The target was a bacterial protein of the DUF6915 family. Its site consisted of two short strands, the loop joining them and the flanking helices, a surface offering exposed backbone, hydrophobic side chains and several charges.

Target sequence: MHTFKHAVSSAKRFGGNPQDYQEIHNWFDASKEFFADFRHRALRHHSQGIFEAERIFGITIINSEGKDVPVRYIGEQHVREDCGGFIPTVSDWLRHIRREHWMSKGYEL

Starting antibody Fv: VH: EVQLQESGTELVKPGASVKISCKASGYTFTKDLVHWVKQRPEQGLEWIGYIRRDTGTTKYNEKFKVKATLTADQSSSTAYMQLNSLTSEDSAVYFCKRDVLGQNNKRYWGQGTTLTVSS VL: DIELTQSPSSLSASLGGKVTITCKASQDIKNWLGWYQHKPGKGPRLLIHYAELSAPGIPSRFRGSGSGRDYSFSISNLEGGDIATYYCLQTENGGTFGGGTKLEIK

This is the structural model for those sequences.
Amino acid sequence: MHTFKHAVSSAKRFGGNPQDYQEIHNWFDASKEFFADFRHRALRHHSQGIFEAERIFGITIINSEGKDVPVRYIGEQHVREDCGGFIPTVSDWLRHIRREHWMSKGYEL
Amino acid sequence: EVQLQESGTELVKPGASVKISCKASGYTFTKDLVHWVKQRPEQGLEWIGYIRRDTGTTKYNEKFKVKATLTADQSSSTAYMQLNSLTSEDSAVYFCKRDVLGQNNKRYWGQGTTLTVSS
Amino acid sequence: DIELTQSPSSLSASLGGKVTITCKASQDIKNWLGWYQHKPGKGPRLLIHYAELSAPGIPSRFRGSGSGRDYSFSISNLEGGDIATYYCLQTENGGTFGGGTKLEIK
Repeated sequence: MHTFKHAVSSAKRFGGNPQDYQEIHNWFDASKEFFADFRHRALRHHSQGIFEAERIFGITIINSEGKDVPVRYIGEQHVREDCGGFIPTVSDWLRHIRREHWMSKGYEL
Repeated sequence: EVQLQESGTELVKPGASVKISCKASGYTFTKDLVHWVKQRPEQGLEWIGYIRRDTGTTKYNEKFKVKATLTADQSSSTAYMQLNSLTSEDSAVYFCKRDVLGQNNKRYWGQGTTLTVSS
Repeated sequence: DIELTQSPSSLSASLGGKVTITCKASQDIKNWLGWYQHKPGKGPRLLIHYAELSAPGIPSRFRGSGSGRDYSFSISNLEGGDIATYYCLQTENGGTFGGGTKLEIK
């Protein structure tokens, strides 16, 4: 889903204007700069990414109607809209990662 | 270092009008809501309305829709509330509150303006 | 307009004790409710927003809860600095304050 469509969806759910939410949705999709396809979502479209959004943007933002909108709920909306209603964990994204020898430096036995 | 400076204390006669100001210092930021709140000792706090300074968009408590007019001056970082047809019921402390839109929940309160309406 | 019924209007409690204040809305306000502390000569201070989330820098002894029309606020381990009037504020549509609760500590 395009980031502006996510922002419009946020405004319908929480009030205010799409511009109130655009920067948060841009952050979730900024990983497109690393991957041209859906795999970019493995970087931020998960529960840990939603907690990271809280660290960056705060627990709430003030929208153009003066509401304190929880950033977690905005993040959950974005991830659910892109992941078929599901909020994956990082482990869900990594479950089938191929092990390469360089990955385990410091964990080798 | 951000401060909101309201108008000083006002003593006015019934039937007059008054214009209370709320000026921000310490920054020149652009997207905020300026709310106005009335405080009377026995009636507590009442929300009057807000103005979005960059667009001029207003929202009023229905109780105050005729009594109050909210305006803003973009060039001076100042918001105004005009109260008309003053009566003793308008005697109160009036606070402005600025909500800076966006991240990290920045909000600031003025010190209050005491309005006394007496003959 | 949305009305808020805040109870009680006043409280007296001991240092180190706990108090609870309630706020009932005339309609569902979808957790768009905050709790404010107001001391004479100062602007109101936001303690809790979105019914249950602490504002920045607010100690965990201030707690909010509730949903729909029914909301609660508590202060535990009461300190002398907690003497104030407390208000709920709905922001679902515009704004409405509750009637306030004056807290005294004996």

Every binding outcome here came from scoring the interface of a predicted structure, so neither structures nor outcomes were measured. Numbering runs sequentially along each chain; binder residues are marked VH or VL, and unmarked residues belong to the target.

In the starting model, CDR-H3 lay along F57, T60 and I62, while VL covered F14 and the stretch from K67 to Y73. Each mutant was made from, and compared with, the best design so far, called the reference.

VH R107W replaced a CDR-H3 arginine that formed a salt bridge with D68. Once the binder acquired it, the complex was predicted to be less stable. Tryptophan only grazed I62, probably too little to repay the lost charge pair.

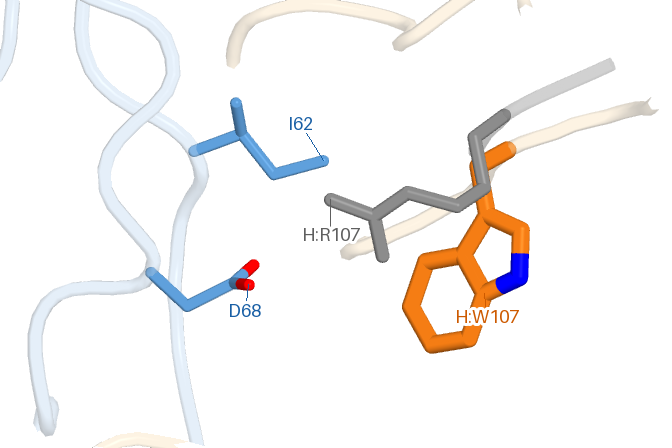
VH R107W beside I62 and D68, with the old side chain gray, the new one orange and target residues blue. Each close-up shows one of several predicted models, with close polar atoms joined by dashes; the discussion ignores those that don't recur across predictions.

VH N104F changed a CDR-H3 residue whose backbone hydrogen-bonded to that of F57. It was flagged for a predicted loss of affinity. Phenylalanine brushed F57, T60 and I61 without keeping the bond, suggesting that the ring displaced the loop.

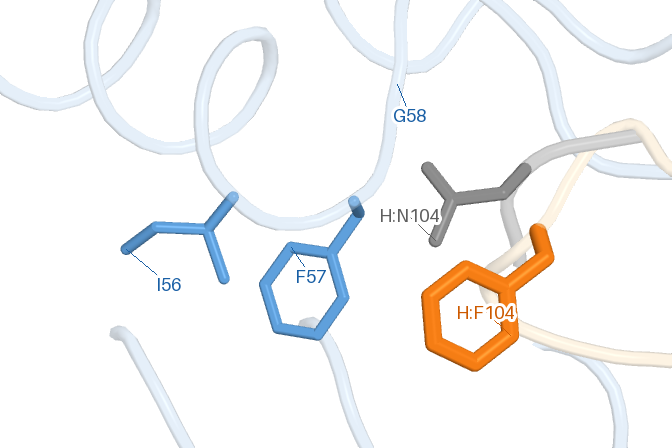
VH N104F beside target I56, F57 and G58.

VH G102S added a side chain where CDR-H3 paired with the backbone of I62. With it in place, predicted binding rose sharply, and this mutant became the reference. Serine kept the pairing and bonded to the backbone of D20, while VH Q103 and VH N104 gained bonds to the backbone of I62 and T60, respectively. This network apparently outweighed the losses, which included the salt bridge from VL E92 to K67.

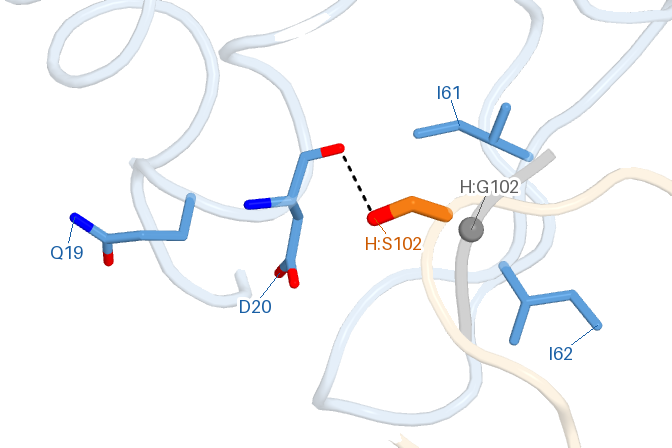
VH G102S beside target Q19, D20, I61 and I62.

VH N104Y replaced an asparagine that now rested against G58 and hydrogen-bonded to both backbone and side chain of T60. In this mutant, the modelled hold on the target was weaker. Tyrosine lay along G58, I59 and T60, but in this setting packing seemed a poor exchange for hydrogen bonds.

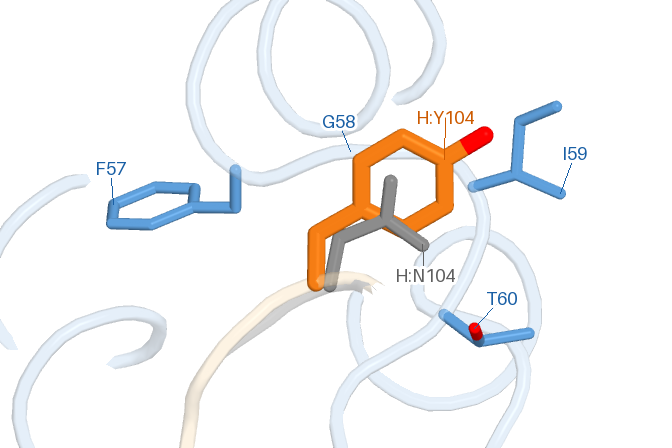
VH N104Y beside target F57, G58, I59 and T60.

VH N105V altered a CDR-H3 residue in glancing contact with I62. The resulting complex was predicted to be much less stable. Valine packed against T60, I61 and I62, but the bonds from VH S102 to D20 and VH Q103 to I62 disappeared. Local packing had probably come at the expense of the loop's alignment.

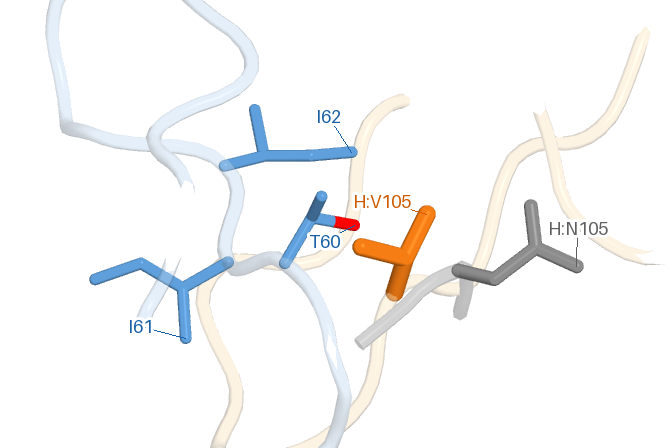
VH N105V beside target T60, I61 and I62.

VH Y50N removed a CDR-H2 ring that leaned on E65. The prediction pointed to lower affinity. Asparagine made no lasting contact and VH L33 lost touch with S64, so the ring likely helped support the target's connecting loop.

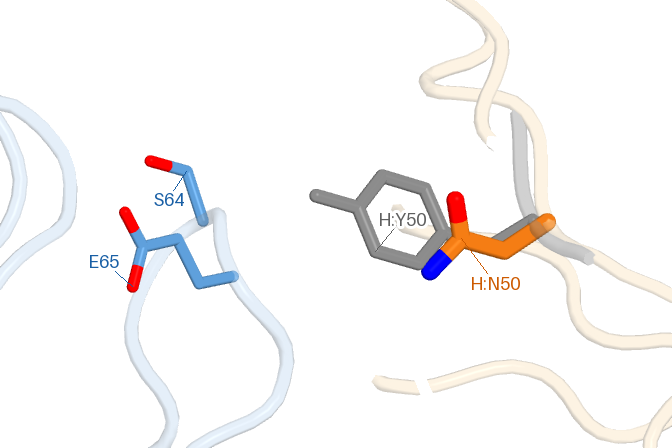
VH Y50N beside target S64 and E65.

VH R107H exchanged the arginine that touched I62 and paired with D68. With histidine there, computed binding fell. It still met I62 and hydrogen-bonded to D68, but a mostly neutral ring was presumably a weaker partner for the carboxylate.

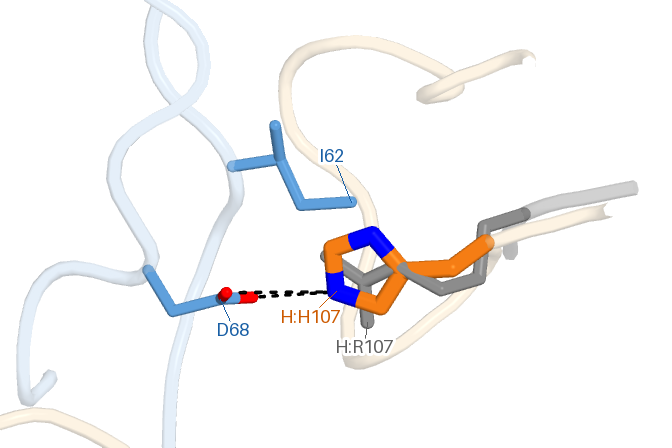
VH R107H beside target I62 and D68.

VH R52F + VH S102L + VH N105F changed a CDR-H2 contact with S64, the serine bonded to D20 and I62, and the asparagine grazing I62. This mutant's predicted grip was far weaker. The binder shifted, with VH F52 against S64 and G66, VH F105 against T60 and VH L102 out of steady contact. The lost serine bonds and the approach of VH D99 to the like-charged D68 may both have mattered, though no single mutation could be blamed.

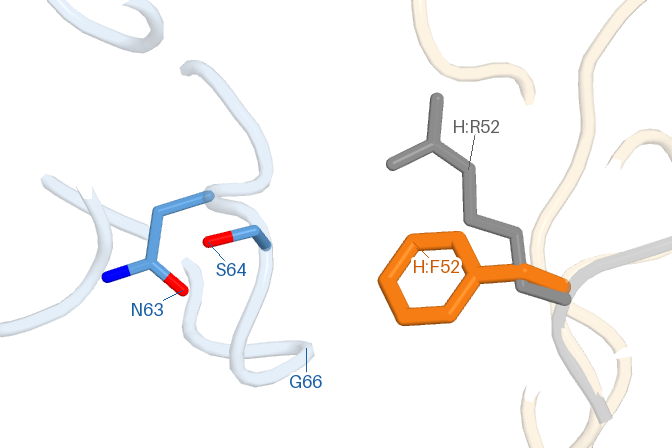
VH R52F beside target N63, S64 and G66, with the old binder laid onto the new pose.

VH L101M + VH R107K + VL W32Y altered a CDR-H3 leucine on S64, the arginine at I62 and D68, and a CDR-L1 tryptophan on F14, K67 and V69. The complex was expected to be about as stable as before, and the reference was kept. Methionine reached N63 and S64, lysine preserved the salt bridge, and tyrosine touched K67 and bonded to the backbone of F14. Such gains may have balanced losses that included the bond from VH S102 to D20.

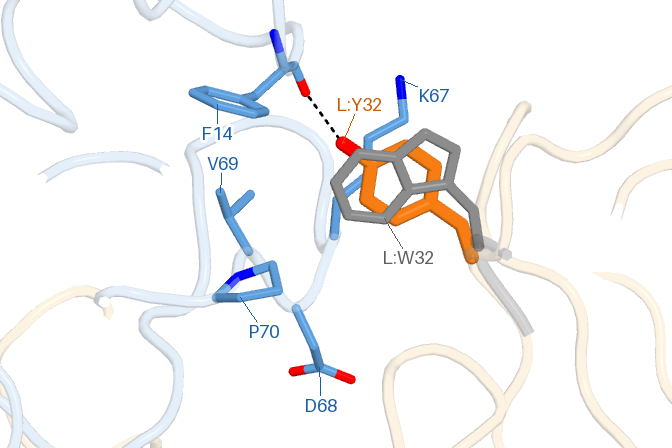
VL W32Y beside target F14, K67, D68, V69 and P70.

VH L101N put a polar amide in place of the leucine against S64. It was flagged for a large loss of predicted affinity. The binder could no longer be placed reliably, leaving no contacts to interpret, although hydrophobic bulk here may help shape CDR-H3.

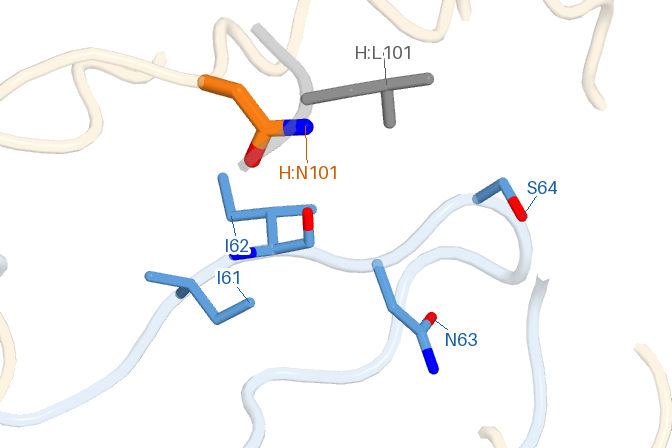
VH L101N beside target I61 to S64, with the mutant laid onto the earlier design's pose.

VH N104I replaced the asparagine at G58 and T60 with a branched hydrocarbon. With this mutation, modelled binding fell steeply. Isoleucine only skimmed F57, T60 and I61, and VH Q103 lost its backbone bond to I62. The loop seemingly gave up hydrogen bonds with little packing in return.

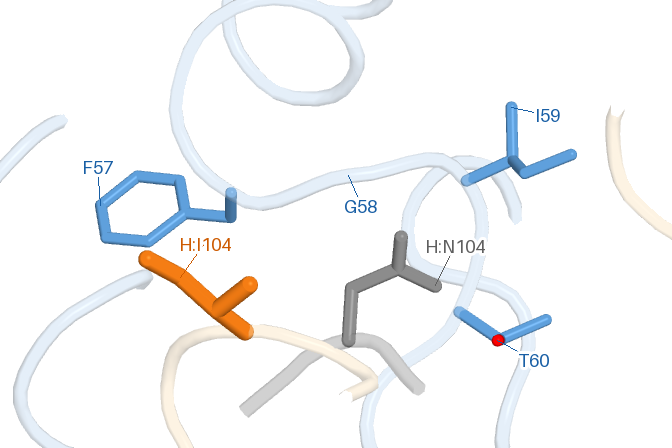
VH N104I beside target F57, G58, I59 and T60.

VH N104D gave the same T60-bonded position a negative charge with little change of shape. The predicted hold was much weaker. Aspartate kept the contacts with G58 and T60 and added a bond to the backbone of I59, although VH Q103 again lost its bond to I62. The contacts did not readily explain so large a drop; stripping water from the charge may have contributed.

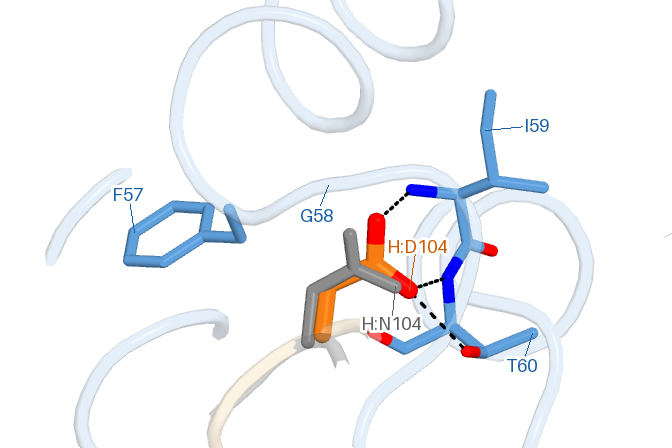
VH N104D beside target F57, G58, I59 and T60.

VH K31R changed a CDR-H1 lysine that had no persistent target contact. With arginine, the complex was predicted to be more stable, and the mutant became the reference, carrying VH G102S with it. Arginine packed against and hydrogen-bonded to Q19 and formed a salt bridge with D20, probably because its broad guanidinium group reached further.

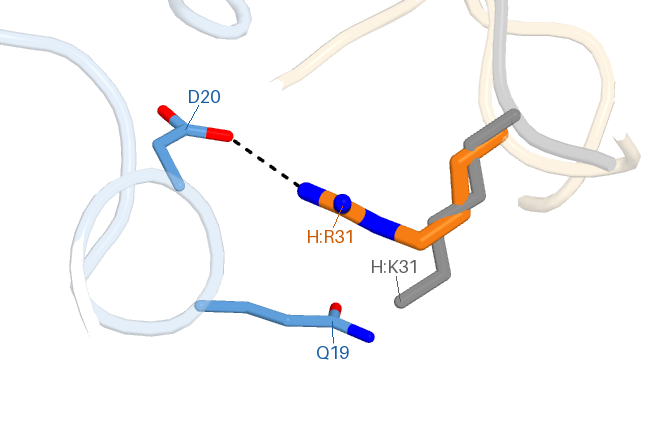
VH K31R beside target Q19 and D20.

VH Q103L altered a CDR-H3 residue paired with the backbone of I62. The calculation signalled a large affinity loss. Leucine made only faint contact with I61 and I62, the pairing vanished, and VH N104 lost its bonds to T60. The side chain thus seemed to influence how the adjoining backbone sat.

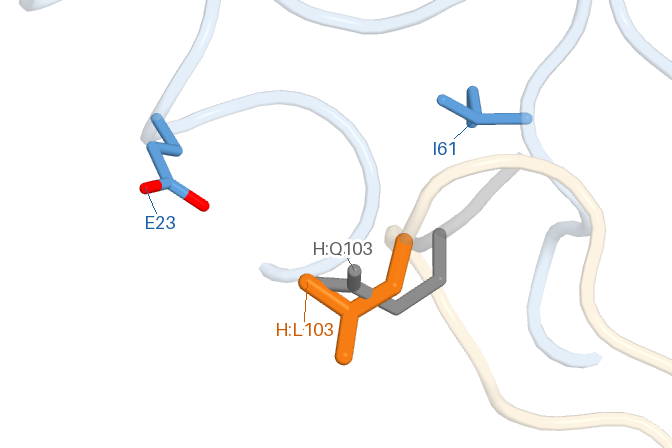
VH Q103L beside target E23 and I61.

VH S102D + VL Y50W + VL L53F changed the serine bonded to D20 and I62, together with a CDR-L2 tyrosine on P70 and Y73 and a nearby leucine on P70. With these in place, predicted binding dropped greatly. No dependable pose emerged. Repulsion between the new aspartate and D20 was plausible, but could not be separated from the effects of the larger rings.

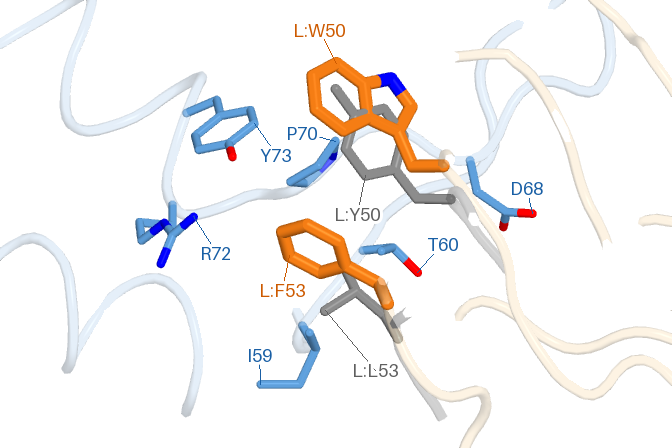
VL Y50W + VL L53F beside target I59, T60, D68, P70, R72 and Y73.

VH L101V + VH S102Y + VL Y50T shortened the leucine on S64, enlarged the serine at D20 and I62, and removed the ring on P70 and Y73. This mutant's computed hold was far weaker. Its placement was also uncertain, so crowding at VH 102 and lost packing remained conjectures.

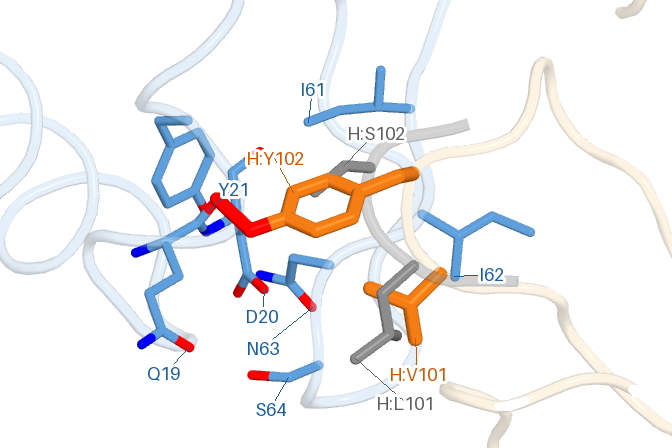
VH S102Y + VH L101V beside target Q19 to Y21 and I61 to S64.

VH R31N replaced the arginine that engaged Q19 and D20. The complex was then expected to be less stable. Short, neutral asparagine held neither residue, supporting the idea that this position needed both reach and positive charge.

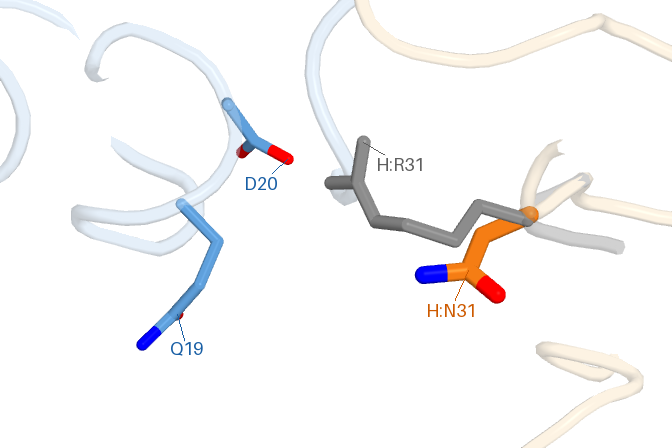
VH R31N beside target Q19 and D20.

VH L101I + VH N104Y + VL W32Y changed the leucine on S64, the asparagine at G58 and T60, and the tryptophan spanning F14, K67, V69 and P70. The combination was flagged for a predicted affinity gain and became the reference. Isoleucine met N63 and S64, VH Y104 lay along G58 to T60, VL Y32 rested on K67, and VL E92 regained its salt bridge with K67. Since VH N104Y alone had been unfavorable in an earlier reference, its effect may have been offset or altered by the other changes, and no one mutation could be credited.

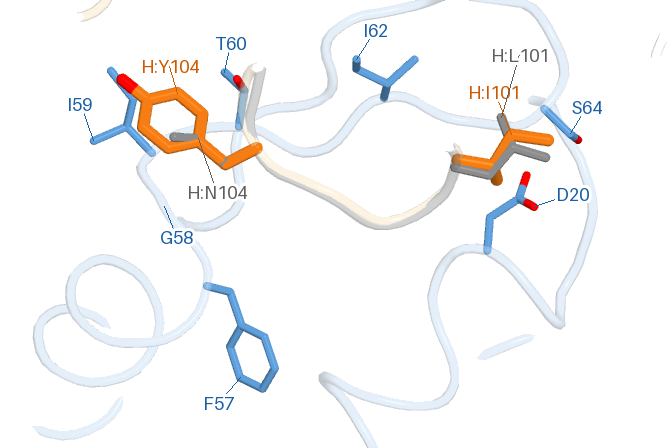
VH N104Y + VH L101I beside target D20, F57 to T60, I62 and S64.

That mutant was the best design overall. It carried VH K31R + VH L101I + VH G102S + VH N104Y + VL W32Y, had a confidently modelled interface, and was predicted to bind far better than the starting Fv.

Final sequence: VH: EVQLQESGTELVKPGASVKISCKASGYTFTRDLVHWVKQRPEQGLEWIGYIRRDTGTTKYNEKFKVKATLTADQSSSTAYMQLNSLTSEDSAVYFCKRDVISQYNKRYWGQGTTLTVSS VL: DIELTQSPSSLSASLGGKVTITCKASQDIKNYLGWYQHKPGKGPRLLIHYAELSAPGIPSRFRGSGSGRDYSFSISNLEGGDIATYYCLQTENGGTFGGGTKLEIK

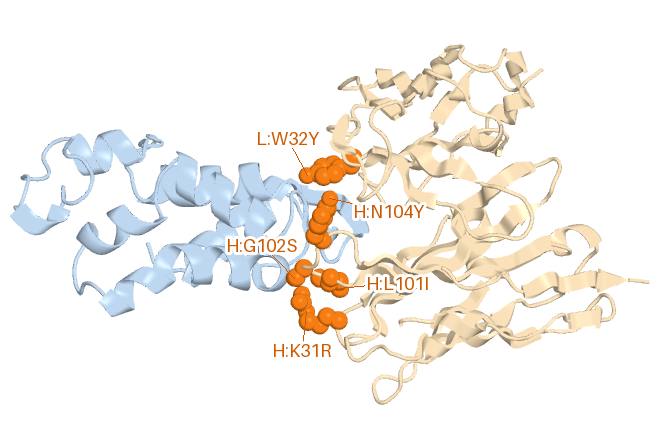
The whole final complex, with the target pale blue, the binder pale orange and side chains that differ from the start as orange spheres.

The predictions favored, above all, a CDR-H3 paired with the target's backbone at I62, with a small hydrogen-bonding serine at VH 102, glutamine at VH 103 and asparagine at VH 105. Beside these, VH 101 suited a hydrophobic residue of about leucine's size, while VH 104 suited asparagine or, in the final combination only, tyrosine. Complementary charges surrounded this core: arginine at VH 31 for D20, a long cation at VH 107 for D68, and glutamate at VL 92 near K67. The best design also kept aromatic rings at VH 50 against E65, VL 32 against K67, and VL 50 against P70 and Y73.

The predictions disfavored removing either positive charge, replacing VH 50 or VH 101 with asparagine, and placing phenylalanine, isoleucine or aspartate at VH 104. Bulky or acidic residues at VH 102 also fared badly, though they were tried only in combinations. Hydrophobic replacements at VH 103 and VH 105 were among the changes to avoid, apparently because they cost the loop its backbone hydrogen bonds.